A lone tyrosine stands out among the charged and aliphatic side chains of a helical site on the target, a secreted protein from Actinomycetes. The binder is a nanobody, numbered sequentially along its chain rather than by an antibody scheme. Every structure and every effect on binding described here is computed, not measured.

Target sequence: MTSVGEVKLALEQSCEFLRDAYRSVREAQAALDEAVDLLVEASANHHESLVPAGFVKARERFADELDLIVGSLDLVQRLAVEL

Starting nanobody: QVQLVETGGGLVQPGGSLRLSCTASGFTVSTAIMNWVRQAPGKGLEWLSGIEPVGGTTYYADSVKGRFTISRDNAKNTLYLQMNSLQPDDTAVYFCAKLERVGRPDVRSLPYIGYWGQGTQVTVSS

Each mutant is made from, and compared with, the working design, meaning the best nanobody so far.

## Positions 104 and 112

Q: In the binder's CDR3, Arg104 forms salt bridges with target Asp33 and Asp37, while Tyr112 has no steady contact. What happens with proline in place of Arg104 and glutamate in place of Tyr112?

A: The mutant is expected to be a weaker binder and is dropped. It cannot be placed reliably on the target, and this pair alone does not show which mutation is responsible.

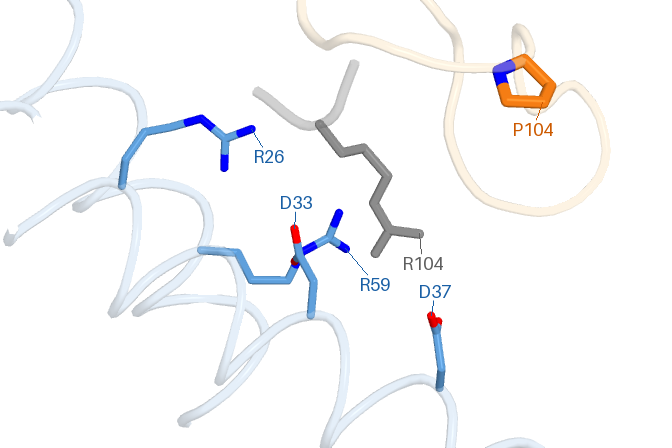
Proline (new, orange) in place of Arg104 (old, gray), laid onto the earlier pose, with target Arg26, Asp33, Asp37 and Arg59 in blue. Each close-up shows one of several predicted models, with close polar atoms joined by dashes; the text follows the consensus of the predictions, so the two can differ.

## Position 112

Q: What about glutamate in place of Tyr112 alone, a position with no lasting target contact?

A: This is predicted to boost binding and becomes the working design, which points to proline as the earlier problem. Glu112 has no steady partner either, so its contacts do not explain the gain. Elsewhere, binder Thr28 gains hydrogen bonds to target Asp74 and Gln77, while binder Glu52 loses target Tyr22 and Arg26.

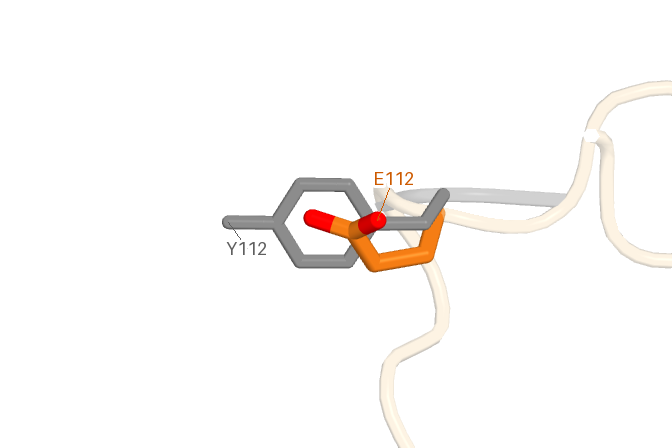
Glutamate in place of Tyr112, with the old binder laid onto the new pose and no target residue near enough to draw.

## Positions 52 and 101

Q: Binder Glu52 now lacks a steady partner, while Arg101 forms salt bridges with target Asp64 and Asp67. What follows from alanine in place of Glu52 and leucine in place of Arg101?

A: By the model, this mutant is far less likely to bind. No dependable pose emerges. Losing a positive charge beside two aspartates may contribute, but the mutations are not separated.

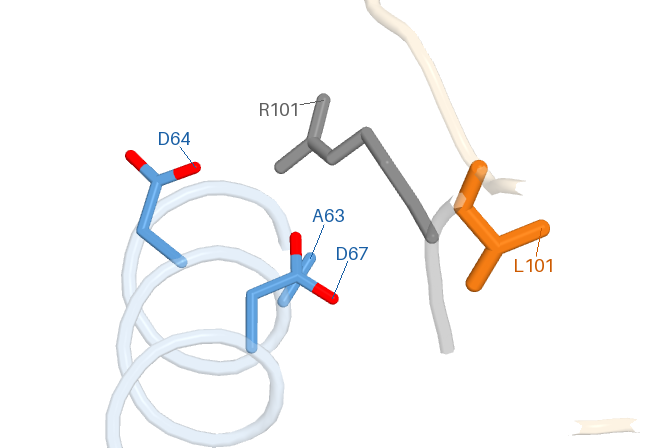
Leucine in place of Arg101, laid onto the earlier pose, near target Ala63, Asp64 and Asp67.

## Position 101

Q: How does asparagine in place of Arg101 fare opposite the same two target aspartates?

A: It is predicted to diminish binding greatly. Asn101 only grazes target Asp67, both salt bridges vanish, and the binder's CDR1 loses hydrogen bonds to target Gln77. The cost may therefore extend beyond the mutated position.

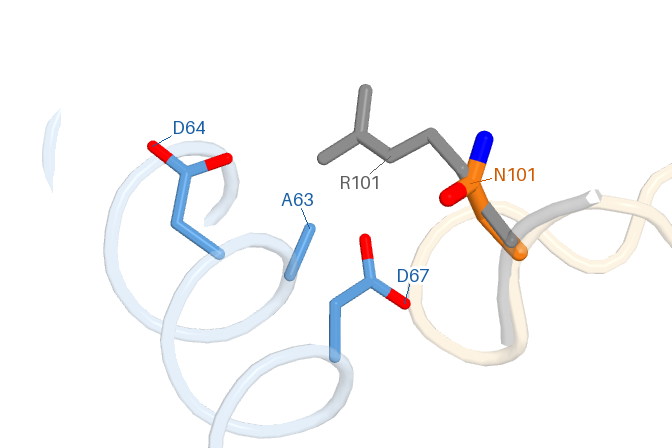
Asparagine in place of Arg101, near target Ala63, Asp64 and Asp67.

## Position 103

Q: The backbone of binder Gly103 hydrogen-bonds to target Gln29 and Asp67. What does alanine in place of Gly103 do?

A: A much weaker binder is expected. Ala103 loses both bonds and just brushes target Arg26, and binder Thr28 loses hydrogen bonds too. Glycine probably permits a backbone shape or close approach that even a methyl group hinders.

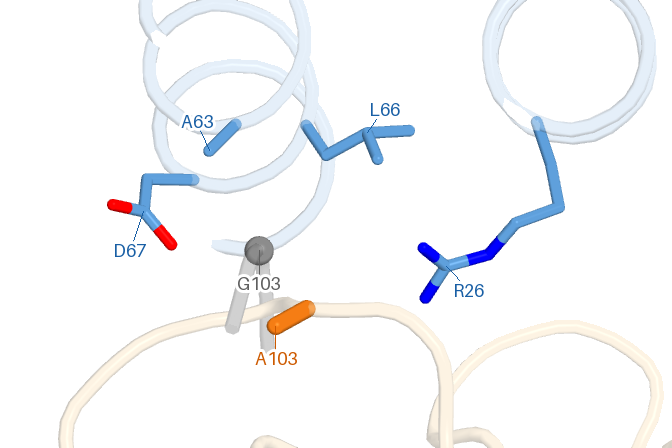
Alanine in place of Gly103, near target Arg26, Ala63, Leu66 and Asp67.

## Positions 55 and 99

Q: Neither Gly55 in CDR2 nor Leu99 in CDR3 touches the target steadily. What comes of aspartate in place of Gly55 and histidine in place of Leu99?

A: The mutant is more likely to bind, by the model, and both mutations are carried forward. Asp55 lies against target Arg23 and forms a salt bridge with it, while His99 makes no steady contact. The new charge pair is the likelier cause, though neither mutation is tested alone.

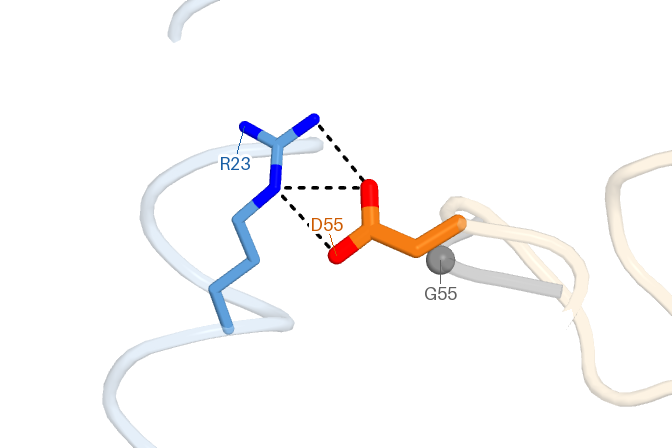
Aspartate in place of Gly55, beside target Arg23.

## Position 104

Q: In the working design, Arg104 now rests against target Ala63. What is the effect of methionine in place of Arg104?

A: Predicted binding is about the same, and arginine stays. Met104 has no steady contact, suggesting that touching target Ala63 from here adds little.

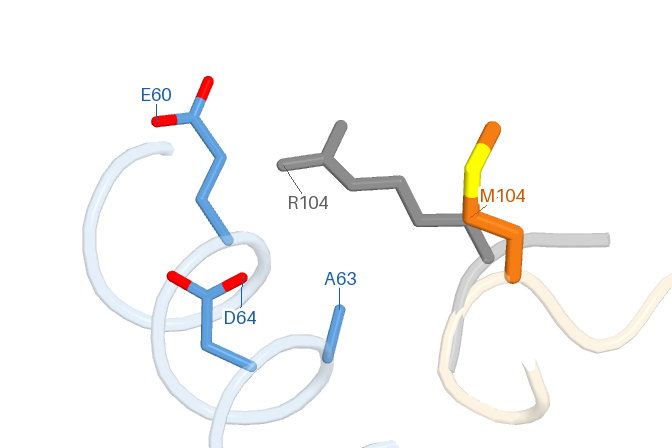
Methionine in place of Arg104, near target Glu60, Ala63 and Asp64.

## Position 54

Q: Val54 in CDR2 sits against target Arg19 and Tyr22, the site's lone tyrosine. What happens with phenylalanine in place of Val54?

A: The mutation is predicted to diminish binding sharply. Phe54 contacts target Val70, Leu73 and Gln77 instead, and binder Thr28 loses its hydrogen bonds to target Asp74 and Gln77. The ring seems too large for valine's niche and may disturb CDR1.

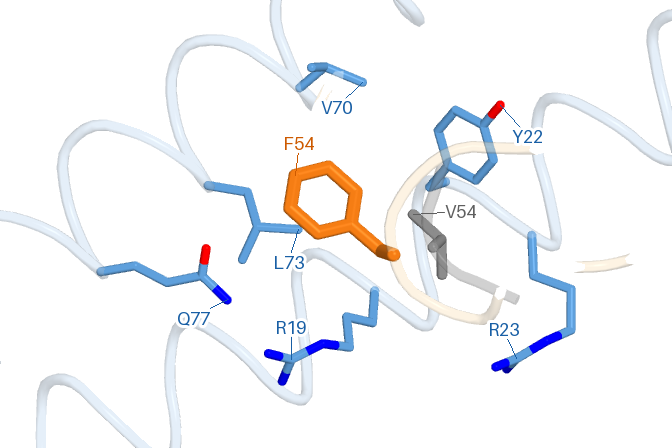
Phenylalanine in place of Val54, with target Arg19, Tyr22, Val70, Leu73 and Gln77.

## Positions 102 and 103

Q: Binder Val102 contacts target Leu66 and Val70. Its backbone bonds to target Asp67, as does that of Gly103, which also reaches target Gln29. What about isoleucine in place of Val102 and tryptophan in place of Gly103?

A: This is expected to be a weaker binder. Ile102 keeps valine's contacts, while Trp103 trades its backbone bonds for contact with target Ala63. That suggests the tryptophan is at fault, without isolating it.

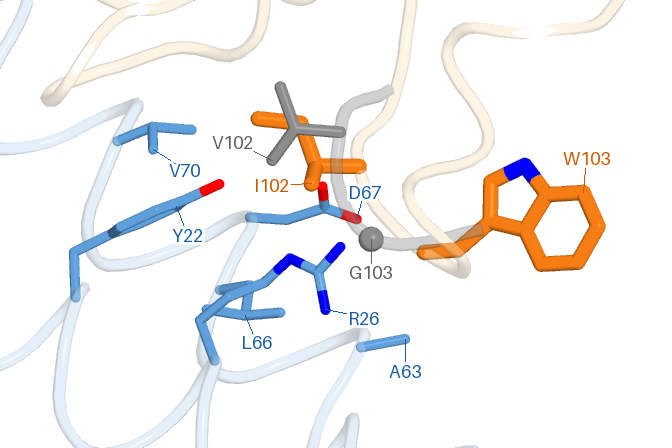
Isoleucine in place of Val102 and tryptophan in place of Gly103, near target Ala63, Leu66, Asp67 and Val70.

## Position 53

Q: Pro53 in CDR2 leans on target Tyr22. How does leucine in place of Pro53 fare?

A: The model makes it far less likely to bind. Leu53 keeps target Tyr22 and adds Val70, but binder Thr28 loses target Gln77 and Arg78. Proline's compact, rigid ring may set a loop shape that suits the wider interface.

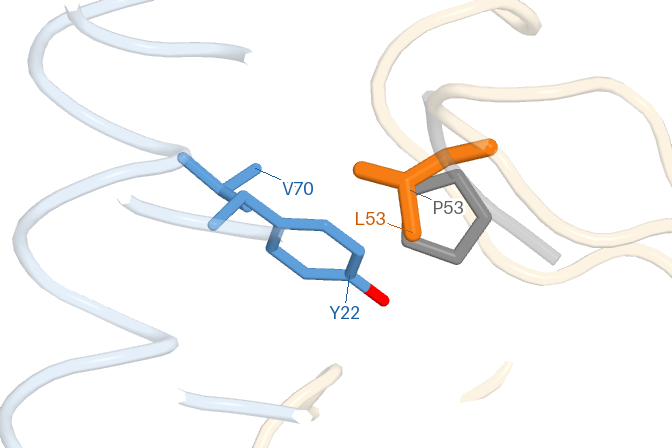
Leucine in place of Pro53, near target Tyr22 and Val70.

## Positions 102 and 103 again

Q: Binder Val102 still touches target Leu66, Asp67 and Val70, and Gly103 bonds to target Gln29 and Asp67. What follows from leucine in place of Val102 and tyrosine in place of Gly103?

A: Together they are predicted to diminish binding greatly. Leu102 keeps valine's contacts and adds a backbone bond to target Gln29. Tyr103 loses glycine's bonds and lies against target Glu60 and Ala63. The added bulk may shift the loop, though either mutation could contribute.

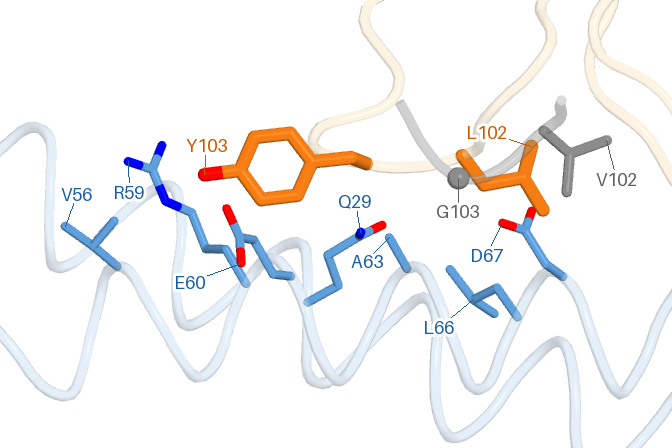
Leucine in place of Val102 and tyrosine in place of Gly103, near target Gln29, Glu60, Ala63, Leu66 and Asp67.

## Position 104 again

Q: With binder Arg104 resting on target Ala63, what does phenylalanine in place of Arg104 do?

A: Expected binding is essentially unchanged, so the working design stands. Phe104 touches the same alanine. As with methionine, the positive charge appears dispensable.

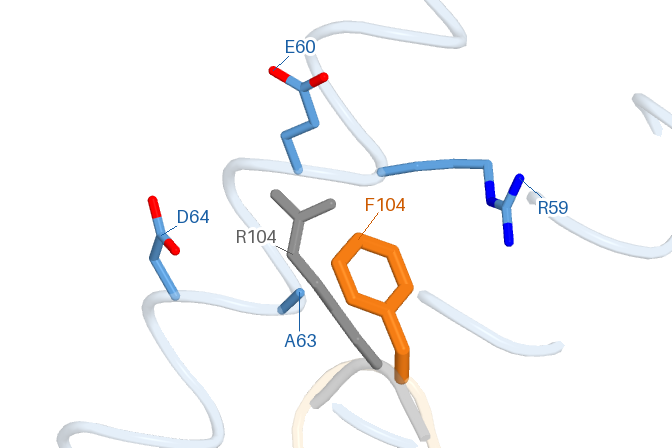
Phenylalanine in place of Arg104, near target Arg59, Glu60, Ala63 and Asp64.

## Position 103 again

Q: Given glycine's backbone bonds to target Gln29 and Asp67, what happens with tryptophan in place of Gly103 alone?

A: The mutant is less likely to bind, by the model. Trp103 contacts target Arg26, Gln29, Ala63 and Leu66 and hydrogen-bonds to Gln29, yet the backbone bonds are gone. The new contacts may partly compensate, which would fit a smaller penalty than alanine's.

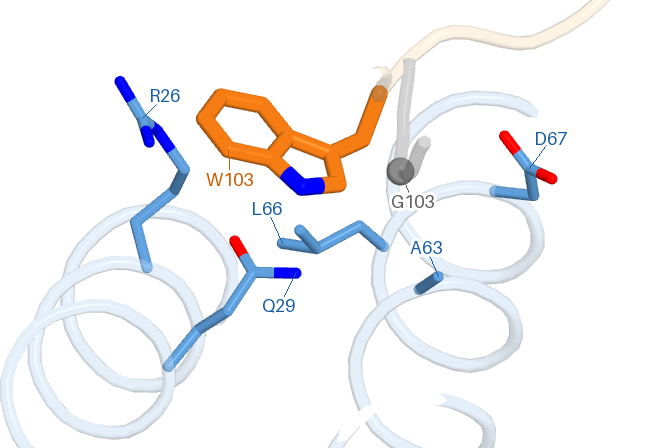
Tryptophan in place of Gly103, near target Arg26, Gln29, Ala63, Leu66 and Asp67.

## Position 30

Q: Ser30 in CDR1 makes only glancing contact with target Gln77. What comes of aspartate in place of Ser30?

A: A stronger binder is expected, and the mutation joins the working design. Asp30 hydrogen-bonds to target Gln77, probably because its carboxylate reaches farther than serine's hydroxyl and readily accepts a bond from the amide.

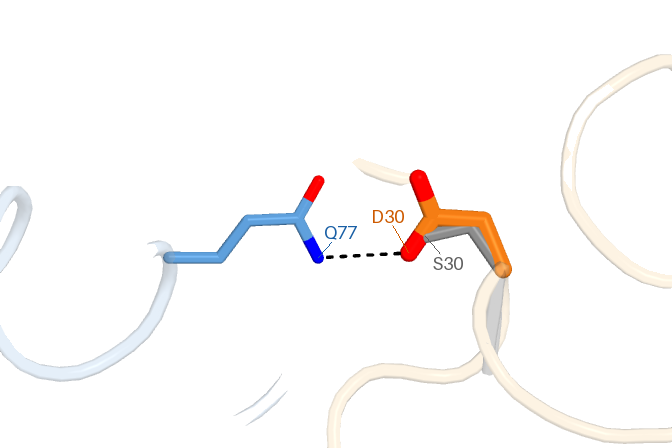
Aspartate in place of Ser30, beside target Gln77.

## Position 102

Q: Binder Val102 now nestles against target Leu66, Asp67 and Val70, with backbone bonds to target Arg26 and Asp67. What about glycine in place of Val102?

A: This is predicted to diminish binding. Gly102 retains only the backbone bond to target Asp67, and neighbouring Gly103 loses both of its bonds. Valine's hydrophobic side chain likely anchors this part of the loop.

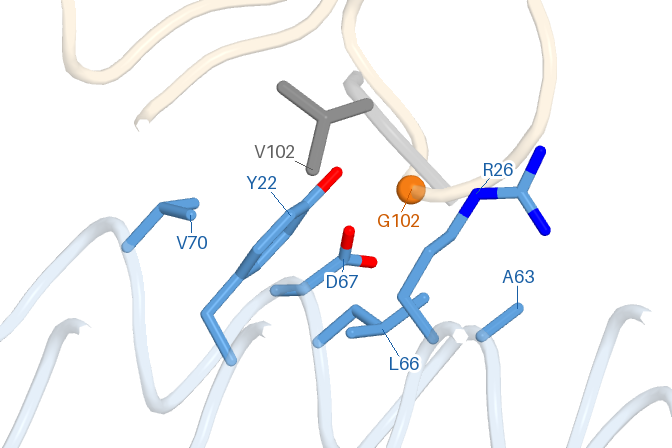
Glycine in place of Val102, near target Arg26, Leu66, Asp67 and Val70.

## Position 101 again

Q: Binder Arg101 still pairs with target Asp64 and Asp67. How does serine in place of Arg101 fare?

A: By the model, it is about as likely to bind, and arginine is kept. Ser101 scarcely reaches target Asp67, so the salt bridges appear unnecessary in this design. Asparagine loses them too, at a large predicted cost in an earlier working design. The local contacts do not explain the difference, though serine leaves CDR1's contacts intact.

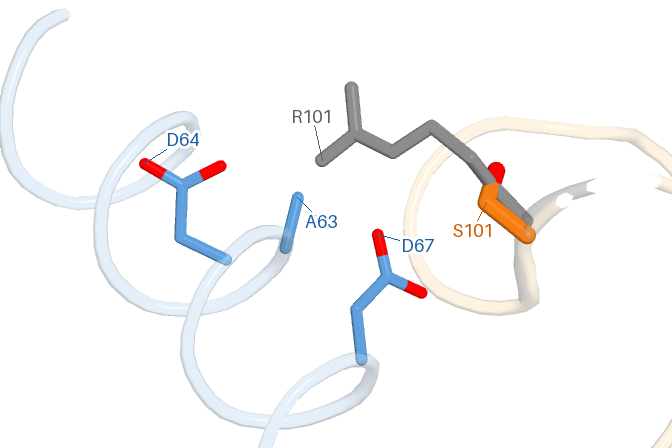
Serine in place of Arg101, near target Ala63, Asp64 and Asp67.

## Position 102 again

Q: With valine touching target Arg26, Leu66, Asp67 and Val70, what does leucine in place of Val102 do alone?

A: The mutant is expected to be a weaker binder. Leu102 keeps the packing but loses the backbone bond to target Arg26, and binder Gly103 loses its bond to target Asp67. The longer side chain may push the backbone out of position.

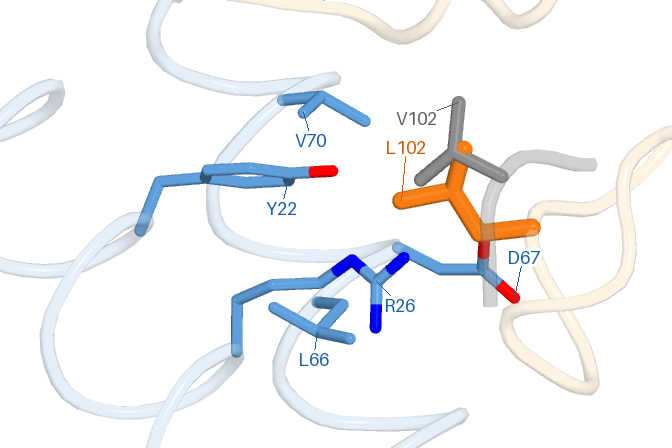
Leucine in place of Val102, near target Tyr22, Arg26, Leu66, Asp67 and Val70.

## What this target wants

The best design has aspartate in place of Ser30 and of Gly55, histidine in place of Leu99 and glutamate in place of Tyr112. It is expected to be a far stronger binder than the start, and its interface is predicted with confidence.

Final nanobody: QVQLVETGGGLVQPGGSLRLSCTASGFTVDTAIMNWVRQAPGKGLEWLSGIEPVDGTTYYADSVKGRFTISRDNAKNTLYLQMNSLQPDDTAVYFCAKHERVGRPDVRSLPEIGYWGQGTQVTVSS

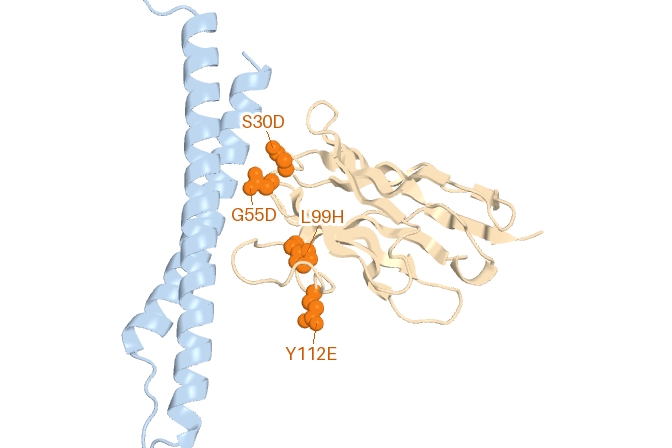
The whole final complex, with the target pale blue, the binder pale orange and side chains that differ from the start as orange spheres.

The predictions favor a CDR3 whose backbone lies close enough to bond with target Arg26, Gln29 and Asp67. That suits valine at binder position 102, against target Leu66 and Val70, and glycine at 103. In CDR2 they favor compact Pro53 and Val54 on target Tyr22, with Asp55 facing target Arg23, although its benefit is not separated from that of binder His99. In CDR1 they favor small hydrogen-bonding residues, Thr28 and Asp30, toward target Asp74 and Gln77. Binder Glu112 helps in the model without steady contact.

Binder position 104 tolerates methionine or phenylalanine but apparently not proline, and position 101 accepts arginine or serine, while asparagine fares poorly. The predictions disfavor extra bulk at 53 and 54, glycine or leucine at 102, and every side chain tried at 103. They also caution against chasing contacts for their own sake, since binder Glu52 regains its salt bridge to target Arg26 in many mutants expected to bind more weakly.